User: The target is TusD, a sulfurtransferase complex subunit from a Gammaproteobacteria bacterium: MTTFVCINNLSDFSNDLESPKIFVKERLSGEKISGLFFYSNAVNEFLNEARLTEWLEYSLSEEIPVYACRNSLIKRNISEKINPLINVVGLGQLIEGVLNNNKTIVIGSL

The starting binder is a nanobody: DVQLQASGGGSVQAGGSLRLSCVASQNISEFVILGWYRQVPGSQRERVALIMNSVTVYAGSVEGRFTISRDNAKNSIYLQMNNLKPEDSAVYYCRALSRKSYWGQGTQVTVSS

Predicted starting complex, target first:
């Protein structure tokens, strides 16, 4: 049973984000995570180098791919070449994530 | 396959210093993240320090006292530990992360009051 995790905003949780692993696990029902999809304001996490390091450490430790929404990056004038381990993708990858997993969890505000 | 050999642990009184070393069998520039972790018996292994390129990240409990560094020419990762406290006593593990993750065998640090 696999879960796709979509993240749209983390600014309201900045004081609670000591560990991406703990943050994600607190919002997950113990299922395998197939991917972390960052879109909308959540792509701003990649501009903080320490936060990026923590997200990539989590991603590599758990073997969970990290995706970033291309349109979200463009809208915010953020380079697609932030880090080679971030998979910059379009809507098709989001749709595939939702359709190919048992569950989708959205983290952040609307 | 990568081998990591950790060393430099030992016993020290509180307030003392130790320098941990970790030597890799392959070029450490090929890894995305290098780090030090520690584990007290009966607890989960916890992150102590990470380095990615020039960016360092520390656990709050060690910030200001510990310094992670690397020497690519020596294929080595270091942890300088200053002002040691009894709660720093643990087995310390180095780690190298890319698409695969490799762990060192650990080195014991014991800090007495």
């Amino acid at each position: 049973m696999t879960t796709f995790v979509c993240i749209n905003n983390l600014s309201d949780f900045s004081n609670d984000l000591e560990s991406p692993k703990i943050f994600v696990k607190e919002r997950l029902s113990g299922e395998k995570i197939s991917g972390l999809f960052f879109y909308s304001n959540a792509v701003n996490e990649f501009l903080n180098e320490a936060r990026l390091t923590e997200w990539l450490e989590y991603s590599l430790s758990e073997e969970i791919p990290v995706y970033a929404c291309r349109n979200s990056l463009i809208k915010r004038n953020i380079s697609e070449k932030i880090n080679p381990l971030i998979n910059v993708v379009g809507l098709g990858q989001l749709i595939e994530g939702v359709l190919n997993n048992n569950k989708t969890i959205v983290i952040g505000s609307l | 396959d990568v081998q990591l050999q950790a060393s430099g642990g030992g016993s020290v009184q509180a307030g003392g210093s130790l320098r941990l070393s970790c030597v890799a069998s392959q070029n450490i520039s090929e890894f995305v993240i290098l780090g030090w972790y520690r584990q007290v018996p009966g607890s989960q292994r916890e992150r102590v320090a990470l380095i990615m390129n020039s960016v360092t990240v520390y656990a709050g409990s060690v910030e200001g006292r510990f310094t992670i560094s690397r020497d690519n020419a020596k294929n080595s990762i270091y942890l300088q530990m200053n002002n040691l406290k009894p709660e720093d006593s643990a087995v310390y593990y180095c780690r190298a992360l890319s698409r695969k993750s490799y762990w060192g065998q650990g080195t014991q640090v014991t800090v007495s009051s």

Where do they meet?

Model: All structures and outcomes here are computed, not measured. The site spans the target's helical residues from Glu49 to Ser61 and its Asn83–Pro84–Leu85 loop. Binder Tyr37, Arg47 and Arg95 make polar contacts with target Glu57, while CDR2 gathers around target Thr53. Numbering is sequential along each chain, not by antibody convention.

User: Take binder edits Phe31→Asn, Met52→Leu and Arg99→Lys. Phe31 in CDR1 has no steady contact, Met52 in CDR2 touches target Leu52, Thr53 and Leu56, and Arg99 in CDR3 grazes target Leu60 and Leu85. Is it correct that this variant outperforms the start?

Model: Correct; it is predicted to, and becomes the working design. Asn31 meets target Pro84 and Leu85, although binder Val32 loses the latter. Binder Leu52 keeps only Thr53, and Lys99 grazes Leu60. The new loop contact may help, but no edit is isolated.

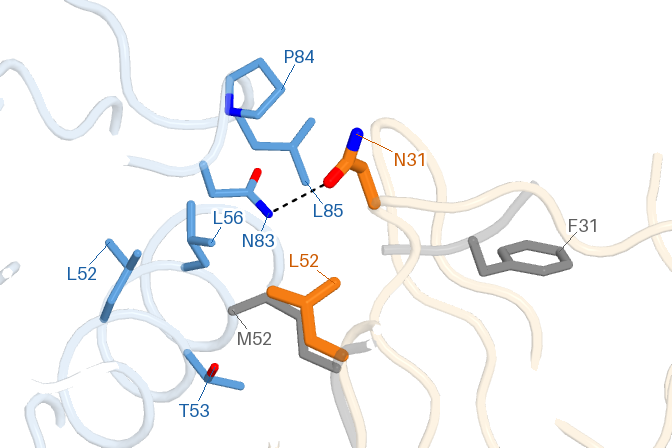
Met52→Leu and Phe31→Asn near target Thr53, Pro84 and Leu85, with old side chains gray, new ones orange and target residues blue. Here and below, any dashes link polar atoms that lie close in one sampled model; the discussion ignores those that don't recur across predictions.

User: Val32 now lacks steady contact, and Val57 rests on target Ala50, Thr53 and Glu54. True or false: Val32→Ser with Val57→Ile would cost some binding.

Model: False; predicted binding is retained, and the working design stays. Ile57 touches the same residues and Ser32 makes no steady contact, which may explain the tie.

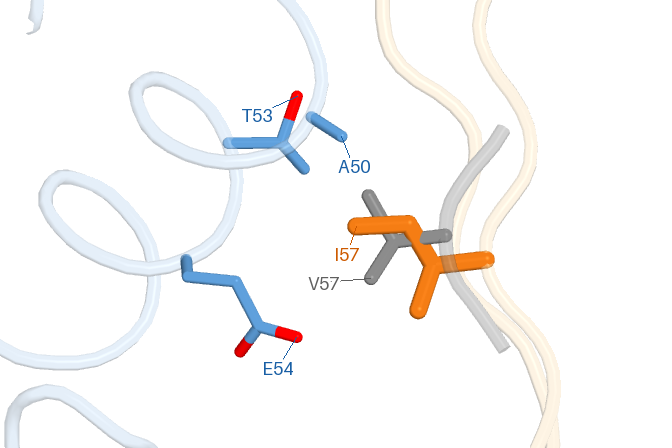
Val57→Ile beside target Ala50, Thr53 and Glu54.

User: Next are Leu52→Tyr, Thr56→Val and Leu97→Arg. Binder Leu52 touches target Thr53, Thr56 grazes target Ala50, and Leu97 lies against target Glu57 and Leu60. Is my colleague right that this variant binds more poorly?

Model: Yes, far more poorly in the prediction. No reliable pose emerges, so contacts cannot explain it. Arginine may suit the nonpolar Leu60 badly.

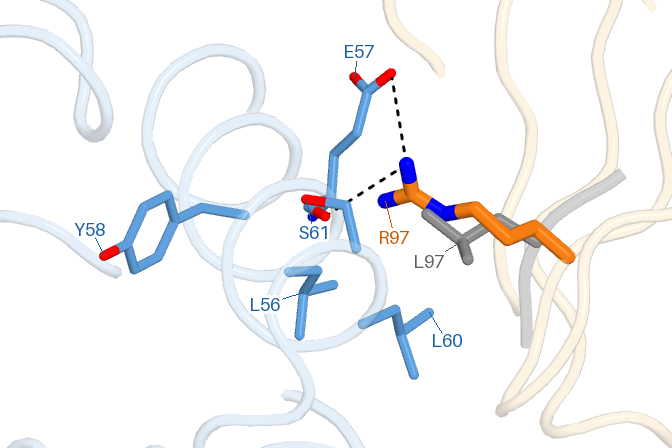
Leu97→Arg near target Glu57, Leu60 and Ser61.

User: Binder Leu50 touches target Thr53 and Glu57, and binder Leu52 shares Thr53. Does Leu50→Lys with Leu52→His enhance affinity?

Model: No, predicted affinity is greatly diminished, with no dependable pose. Two polar replacements plausibly spoil the nonpolar cover over target Thr53.

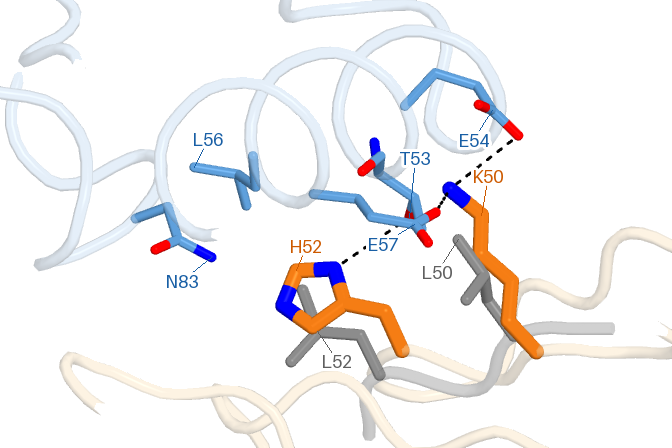
Leu50→Lys and Leu52→His near target Thr53, Leu56 and Glu57.

User: Ile33 touches target Leu56 and Glu57, binder Leu52 meets target Thr53, and Ser98 grazes target Leu60. Real talk, are Ile33→Arg, Leu52→Phe and Ser98→Asp bad news?

Model: Yes, modelled binding suffers badly, and the binder's placement is uncertain. Larger residues at 33 and 52 may crowd the target helix.

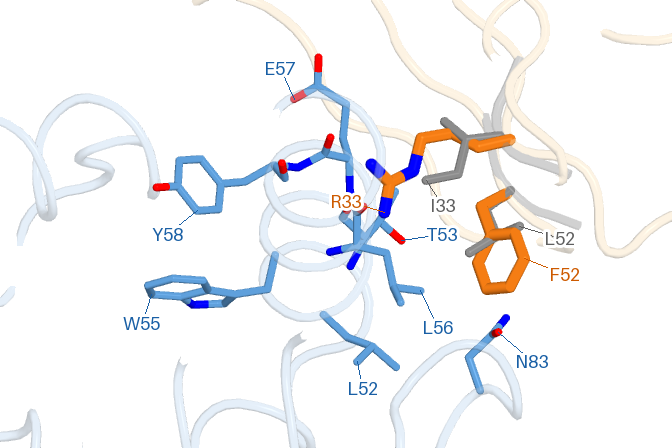
Ile33→Arg and Leu52→Phe, laid onto the earlier pose, near target Thr53, Leu56 and Glu57.

User: In CDR2, Asn53 brushes target Asn83, and Val55 leans on target Glu49. Suppose Asn53→Tyr and Val55→Asn were introduced. What would happen?

Model: Predicted binding improves, and both edits join the working design. Tyr53 rests against Glu49 and hydrogen-bonds to Asn83. Asn55 touches target Glu49 and Ala50, with a backbone hydrogen bond to Glu49 and another bond to target Thr53. Binder Asn31 gains a backbone hydrogen bond to Asn83, while binder Val57 loses some packing. The richer polar network probably helps, though the edits' shares are unknown.

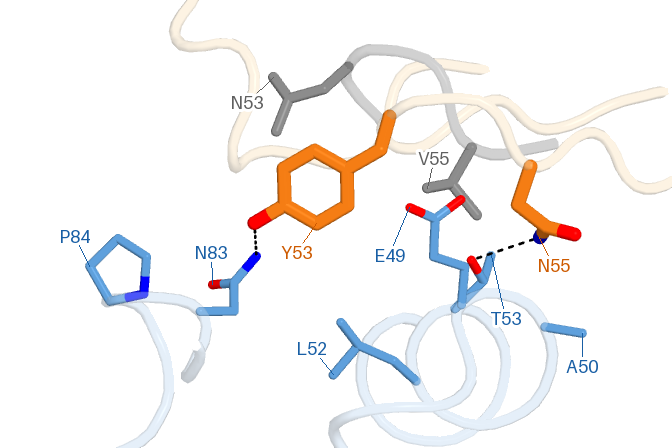
Val55→Asn and Asn53→Tyr near target Glu49, Thr53 and Asn83.

User: Val32 grazes target Leu85, Ile33 touches target Thr53, Leu56 and Glu57, and Val57 only skims target Thr53 and Glu54. Is it correct that Val32→Ser, Ile33→Val and Val57→Ile together outperform the working design?

Model: Correct; computed binding improves, and all three carry forward. Ser32 still grazes Leu85, Val33 keeps Leu56, and Ile57 settles against Thr53 and Glu54. The edits at 32 and 57 were neutral earlier, so the gain may come from Val33, or from isoleucine's reach mattering more in the altered CDR2.

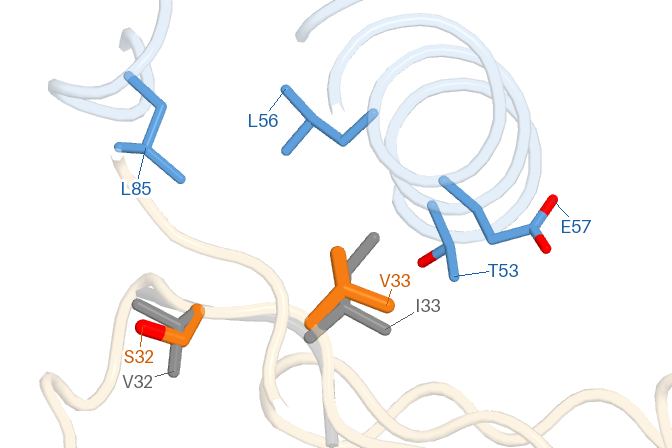
Ile33→Val and Val32→Ser near target Leu56 and Leu85.

User: Asn31 has a backbone hydrogen bond to target Asn83 and touches Pro84 beside it; Arg95 touches and hydrogen-bonds to target Ser61. True or false: Asn31→Asp with Arg95→Trp would cost binding.

Model: True, much of the predicted binding is lost, leaving no trustworthy pose. Adding a negative charge and removing a positive one probably suits this glutamate-rich site poorly.

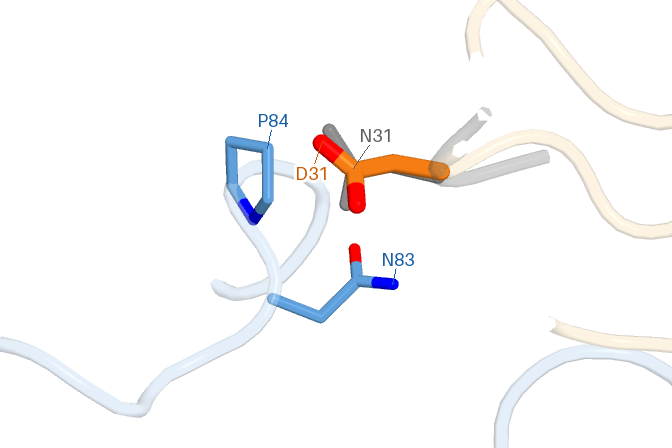
Asn31→Asp, laid onto the earlier pose, beside target Asn83 and Pro84.

User: Val33 touches target Leu56, Ile57 target Thr53 and Glu54, and Leu97 target Glu57 and Leu60. My colleague thinks Val33→Leu, Ile57→Pro and Leu97→Ile would weaken binding. Your opinion?

Model: The prediction agrees with your colleague. Leu33 adds target Glu57, but Pro57 merely brushes Thr53, and Ile97 keeps only Leu60. The lost packing likely outweighs the gain.

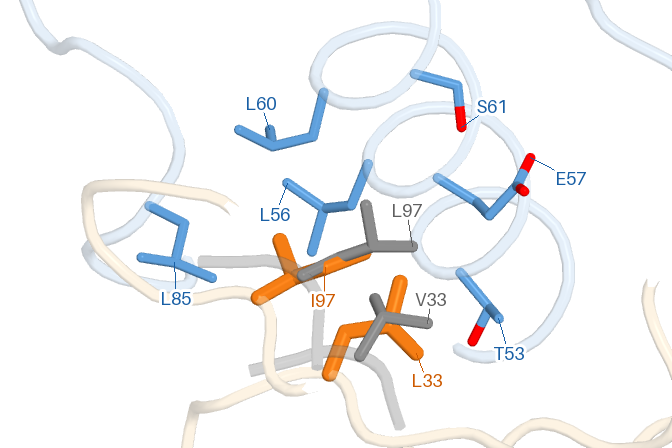
Leu97→Ile and Val33→Leu near target Leu56, Glu57 and Leu60.

User: Binder Leu52 touches target Leu52 and Thr53, and Leu97 spans target Glu57 and Leu60. Does Leu52→Tyr with Leu97→Val enhance affinity?

Model: No, expected affinity is sharply diminished. Tyr52 adds target Glu49, Leu56 and Asn83, hydrogen-bonding to the last, and Val97 touches target Leu60 and Leu85. But the pose shifts: binder Tyr37 loses its hydrogen bond to target Glu57, and binder Arg47 its salt bridge to target Glu54. The ring may gain local contacts at the expense of the overall fit, though Val97 could contribute.

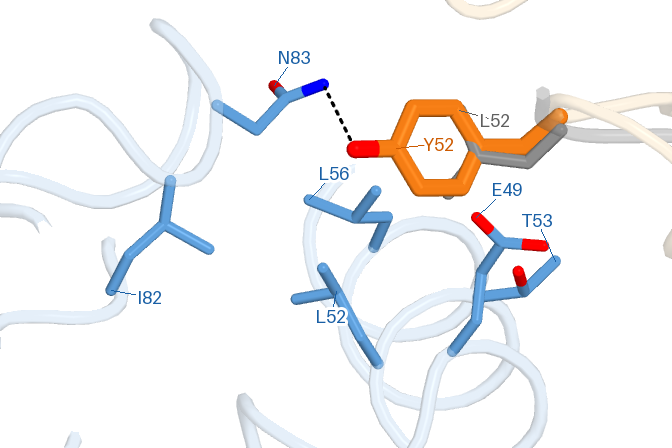
Leu52→Tyr among target Glu49, Leu52, Thr53, Leu56 and Asn83.

User: Val33 meets target Leu56, Tyr53 target Glu49 and Asn83, and Leu97 target Glu57 and Leu60. Are Val33→Ile, Tyr53→Phe and Leu97→Arg bad news?

Model: Yes, predicted binding suffers heavily, and no pose is convincing. Phenylalanine lacks tyrosine's hydrogen-bonding hydroxyl, and Arg97 again accompanies a large loss, but neither is tested alone.

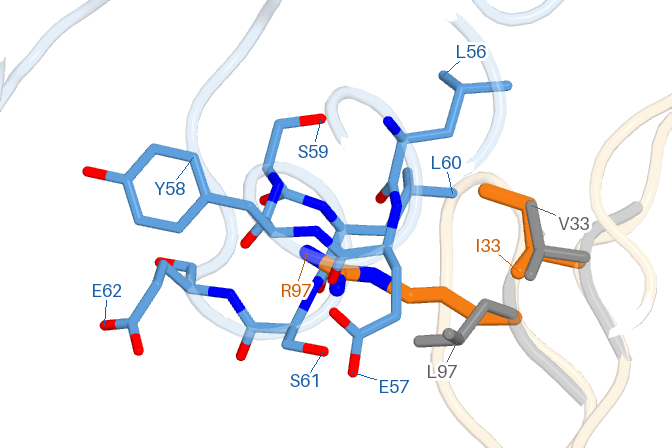
Leu97→Arg and Val33→Ile, laid onto the earlier pose, near target Leu56, Glu57 and Leu60.

User: Ser32 grazes target Leu85, binder Leu52 touches target Leu52 and Thr53, and Ser54 hydrogen-bonds to target Glu49. What would happen with Ser32→Lys, Leu52→Val and Ser54→Ile?

Model: Binding is expected to weaken greatly, with the pose unresolved. Valine may fit less well than leucine, and isoleucine's side chain cannot replace serine's hydrogen bond.

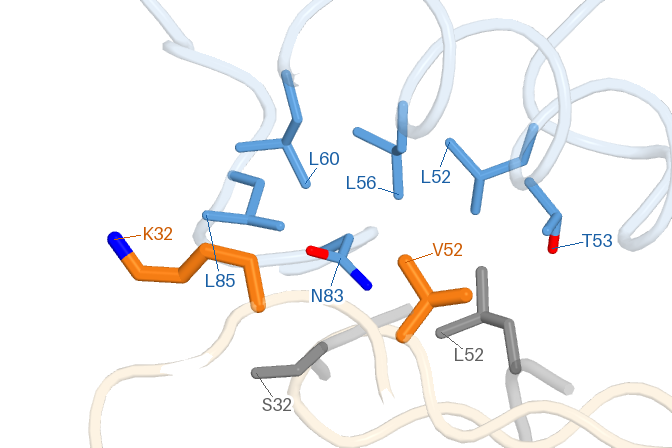
Leu52→Val and Ser32→Lys near target Leu52, Thr53 and Leu85.

User: Now Ser54→Gly, Asn55→Glu and Leu97→Gln. Ser54 bonds to target Glu49, Asn55 contacts target Glu49, Ala50 and Thr53, and Leu97 covers target Glu57 and Leu60. Is it correct that this variant outperforms the working design?

Model: Incorrect; it is predicted to underperform by far. Without a credible pose, reasons are tentative: Glu55 may repel target Glu49, and glutamine offers Leu60 less nonpolar surface.

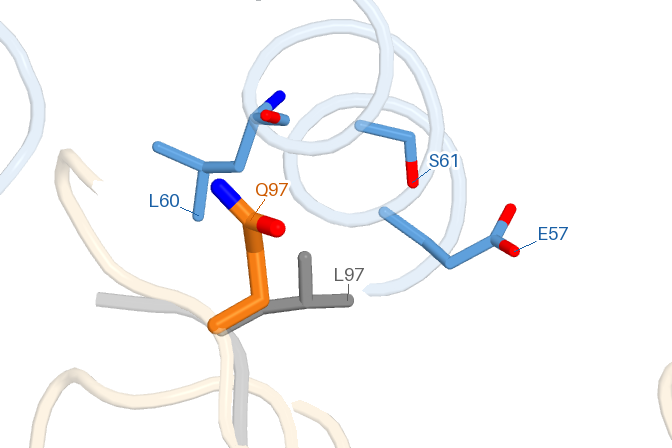
Leu97→Gln, laid onto the earlier pose, near target Glu57, Leu60 and Ser61.

User: Leu50 touches target Thr53 and Glu57, Asn55 hydrogen-bonds to that threonine, and Ser98 skims target Leu60 and Leu85. True or false: Leu50→Ile, Asn55→Arg and Ser98→Lys would cost binding.

Model: True, the computed loss is large. Ile50 and Lys98 keep the old contacts, while Arg55 stays against target Glu49 and Ala50 but lacks the hydrogen bond. That makes position 55 a suspect.

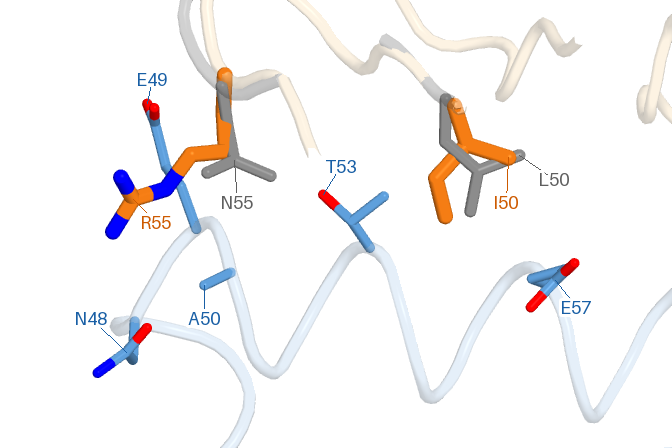
Asn55→Arg and Leu50→Ile near target Glu49, Ala50, Thr53 and Glu57.

User: Asn31 contacts target Asn83 and Pro84, Val33 touches target Leu56, and Lys99 grazes target Leu85. Is my colleague right that Asn31→Tyr, Val33→Ala and Lys99→Gly give poorer binding?

Model: Yes, far poorer as modelled, with no clear pose. Tyrosine may crowd the target loop, and alanine may fall short of Leu56.

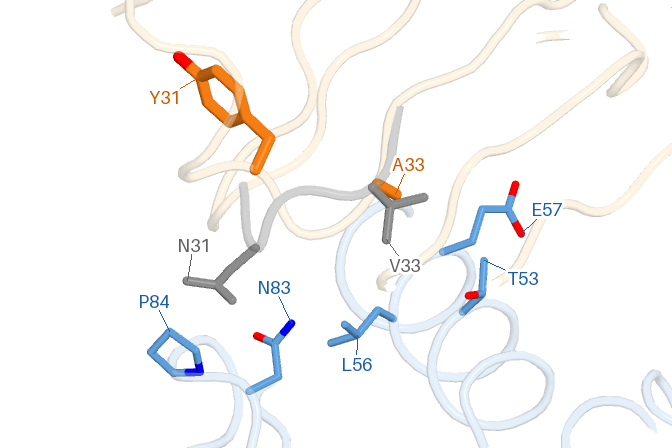
Val33→Ala and Asn31→Tyr, laid onto the earlier pose, near target Leu56, Asn83 and Pro84.

User: Asn55 still contacts target Glu49, Ala50 and Thr53, and Ser98 skims target Leu60 and Leu85. Does Asn55→Arg with Ser98→Val enhance affinity?

Model: No, predicted affinity is much diminished. Val98 remains peripheral, and Arg55 again lacks the Thr53 bond. Two large losses sharing arginine suggest it fits poorly here, despite the nearby glutamate.

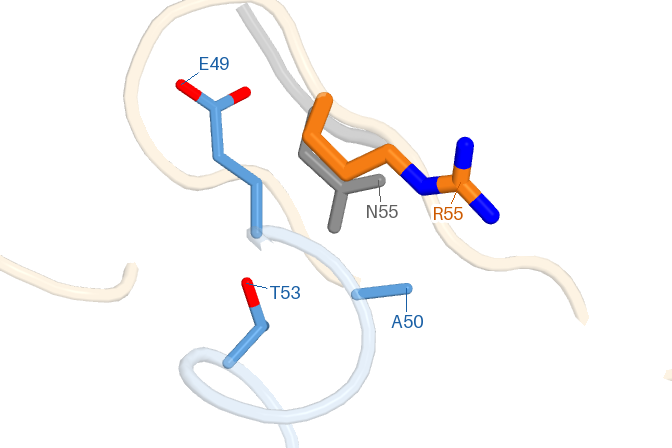
Asn55→Arg beside target Glu49, Ala50 and Thr53.

User: Leu50 lies on target Thr53 and Glu57, and Asn55 has those same three partners, Glu49, Ala50 and Thr53. Is Leu50→Ile with Asn55→Ala bad news?

Model: No, the prediction is neutral, so the working design stays. Ile50 keeps both contacts, and Ala55 touches Glu49 and Ala50 without bonding to Thr53. That bond therefore seems dispensable, and arginine's trouble is more likely its bulk or charge.

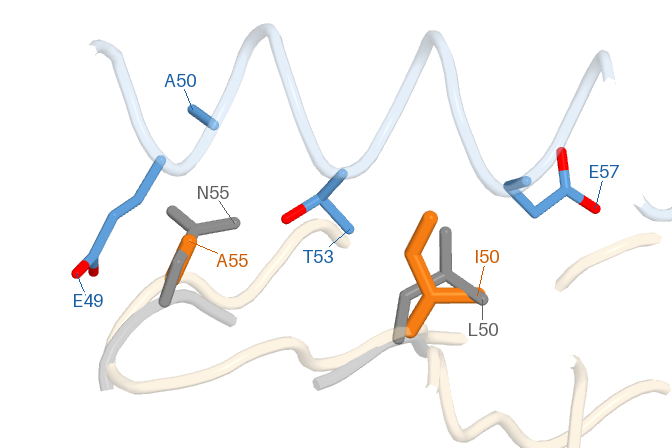
Asn55→Ala and Leu50→Ile near target Glu49, Ala50, Thr53 and Glu57.

User: Which design is best overall?

Model: The one carrying Phe31→Asn, Val32→Ser, Ile33→Val, Met52→Leu, Asn53→Tyr, Val55→Asn, Val57→Ile and Arg99→Lys. It has a confidently modelled interface and is predicted to bind far better than the start: DVQLQASGGGSVQAGGSLRLSCVASQNISENSVLGWYRQVPGSQRERVALILYSNTIYAGSVEGRFTISRDNAKNSIYLQMNNLKPEDSAVYYCRALSKKSYWGQGTQVTVSS

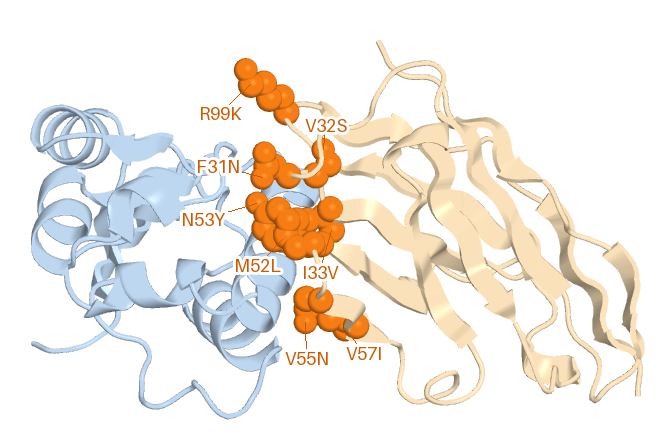
The whole final complex, with the target pale blue, the binder pale orange and side chains that differ from the start as orange spheres.

User: What does this target want from a binder?

Model: The predictions favor modest nonpolar side chains along the target helix: binder Val33 on target Leu56, leucine or isoleucine at 50, Leu52 and Ile57 around target Thr53, and Leu97 across target Glu57 and Leu60.

Polar partners surround them. Binder Tyr37 and Arg47 engage target Glu57, with Arg47 also bridging to target Glu54, and Arg95 bonds to target Ser61. Binder Asn31 and Tyr53 reach target Asn83, and Ser54 bonds to target Glu49. Position 55 does best compact and uncharged, as asparagine or alanine.

The predictions disfavor rings at 52, long charged residues at 55 and the replacements tried for Leu97. Because every variant combines edits, these preferences remain inferences.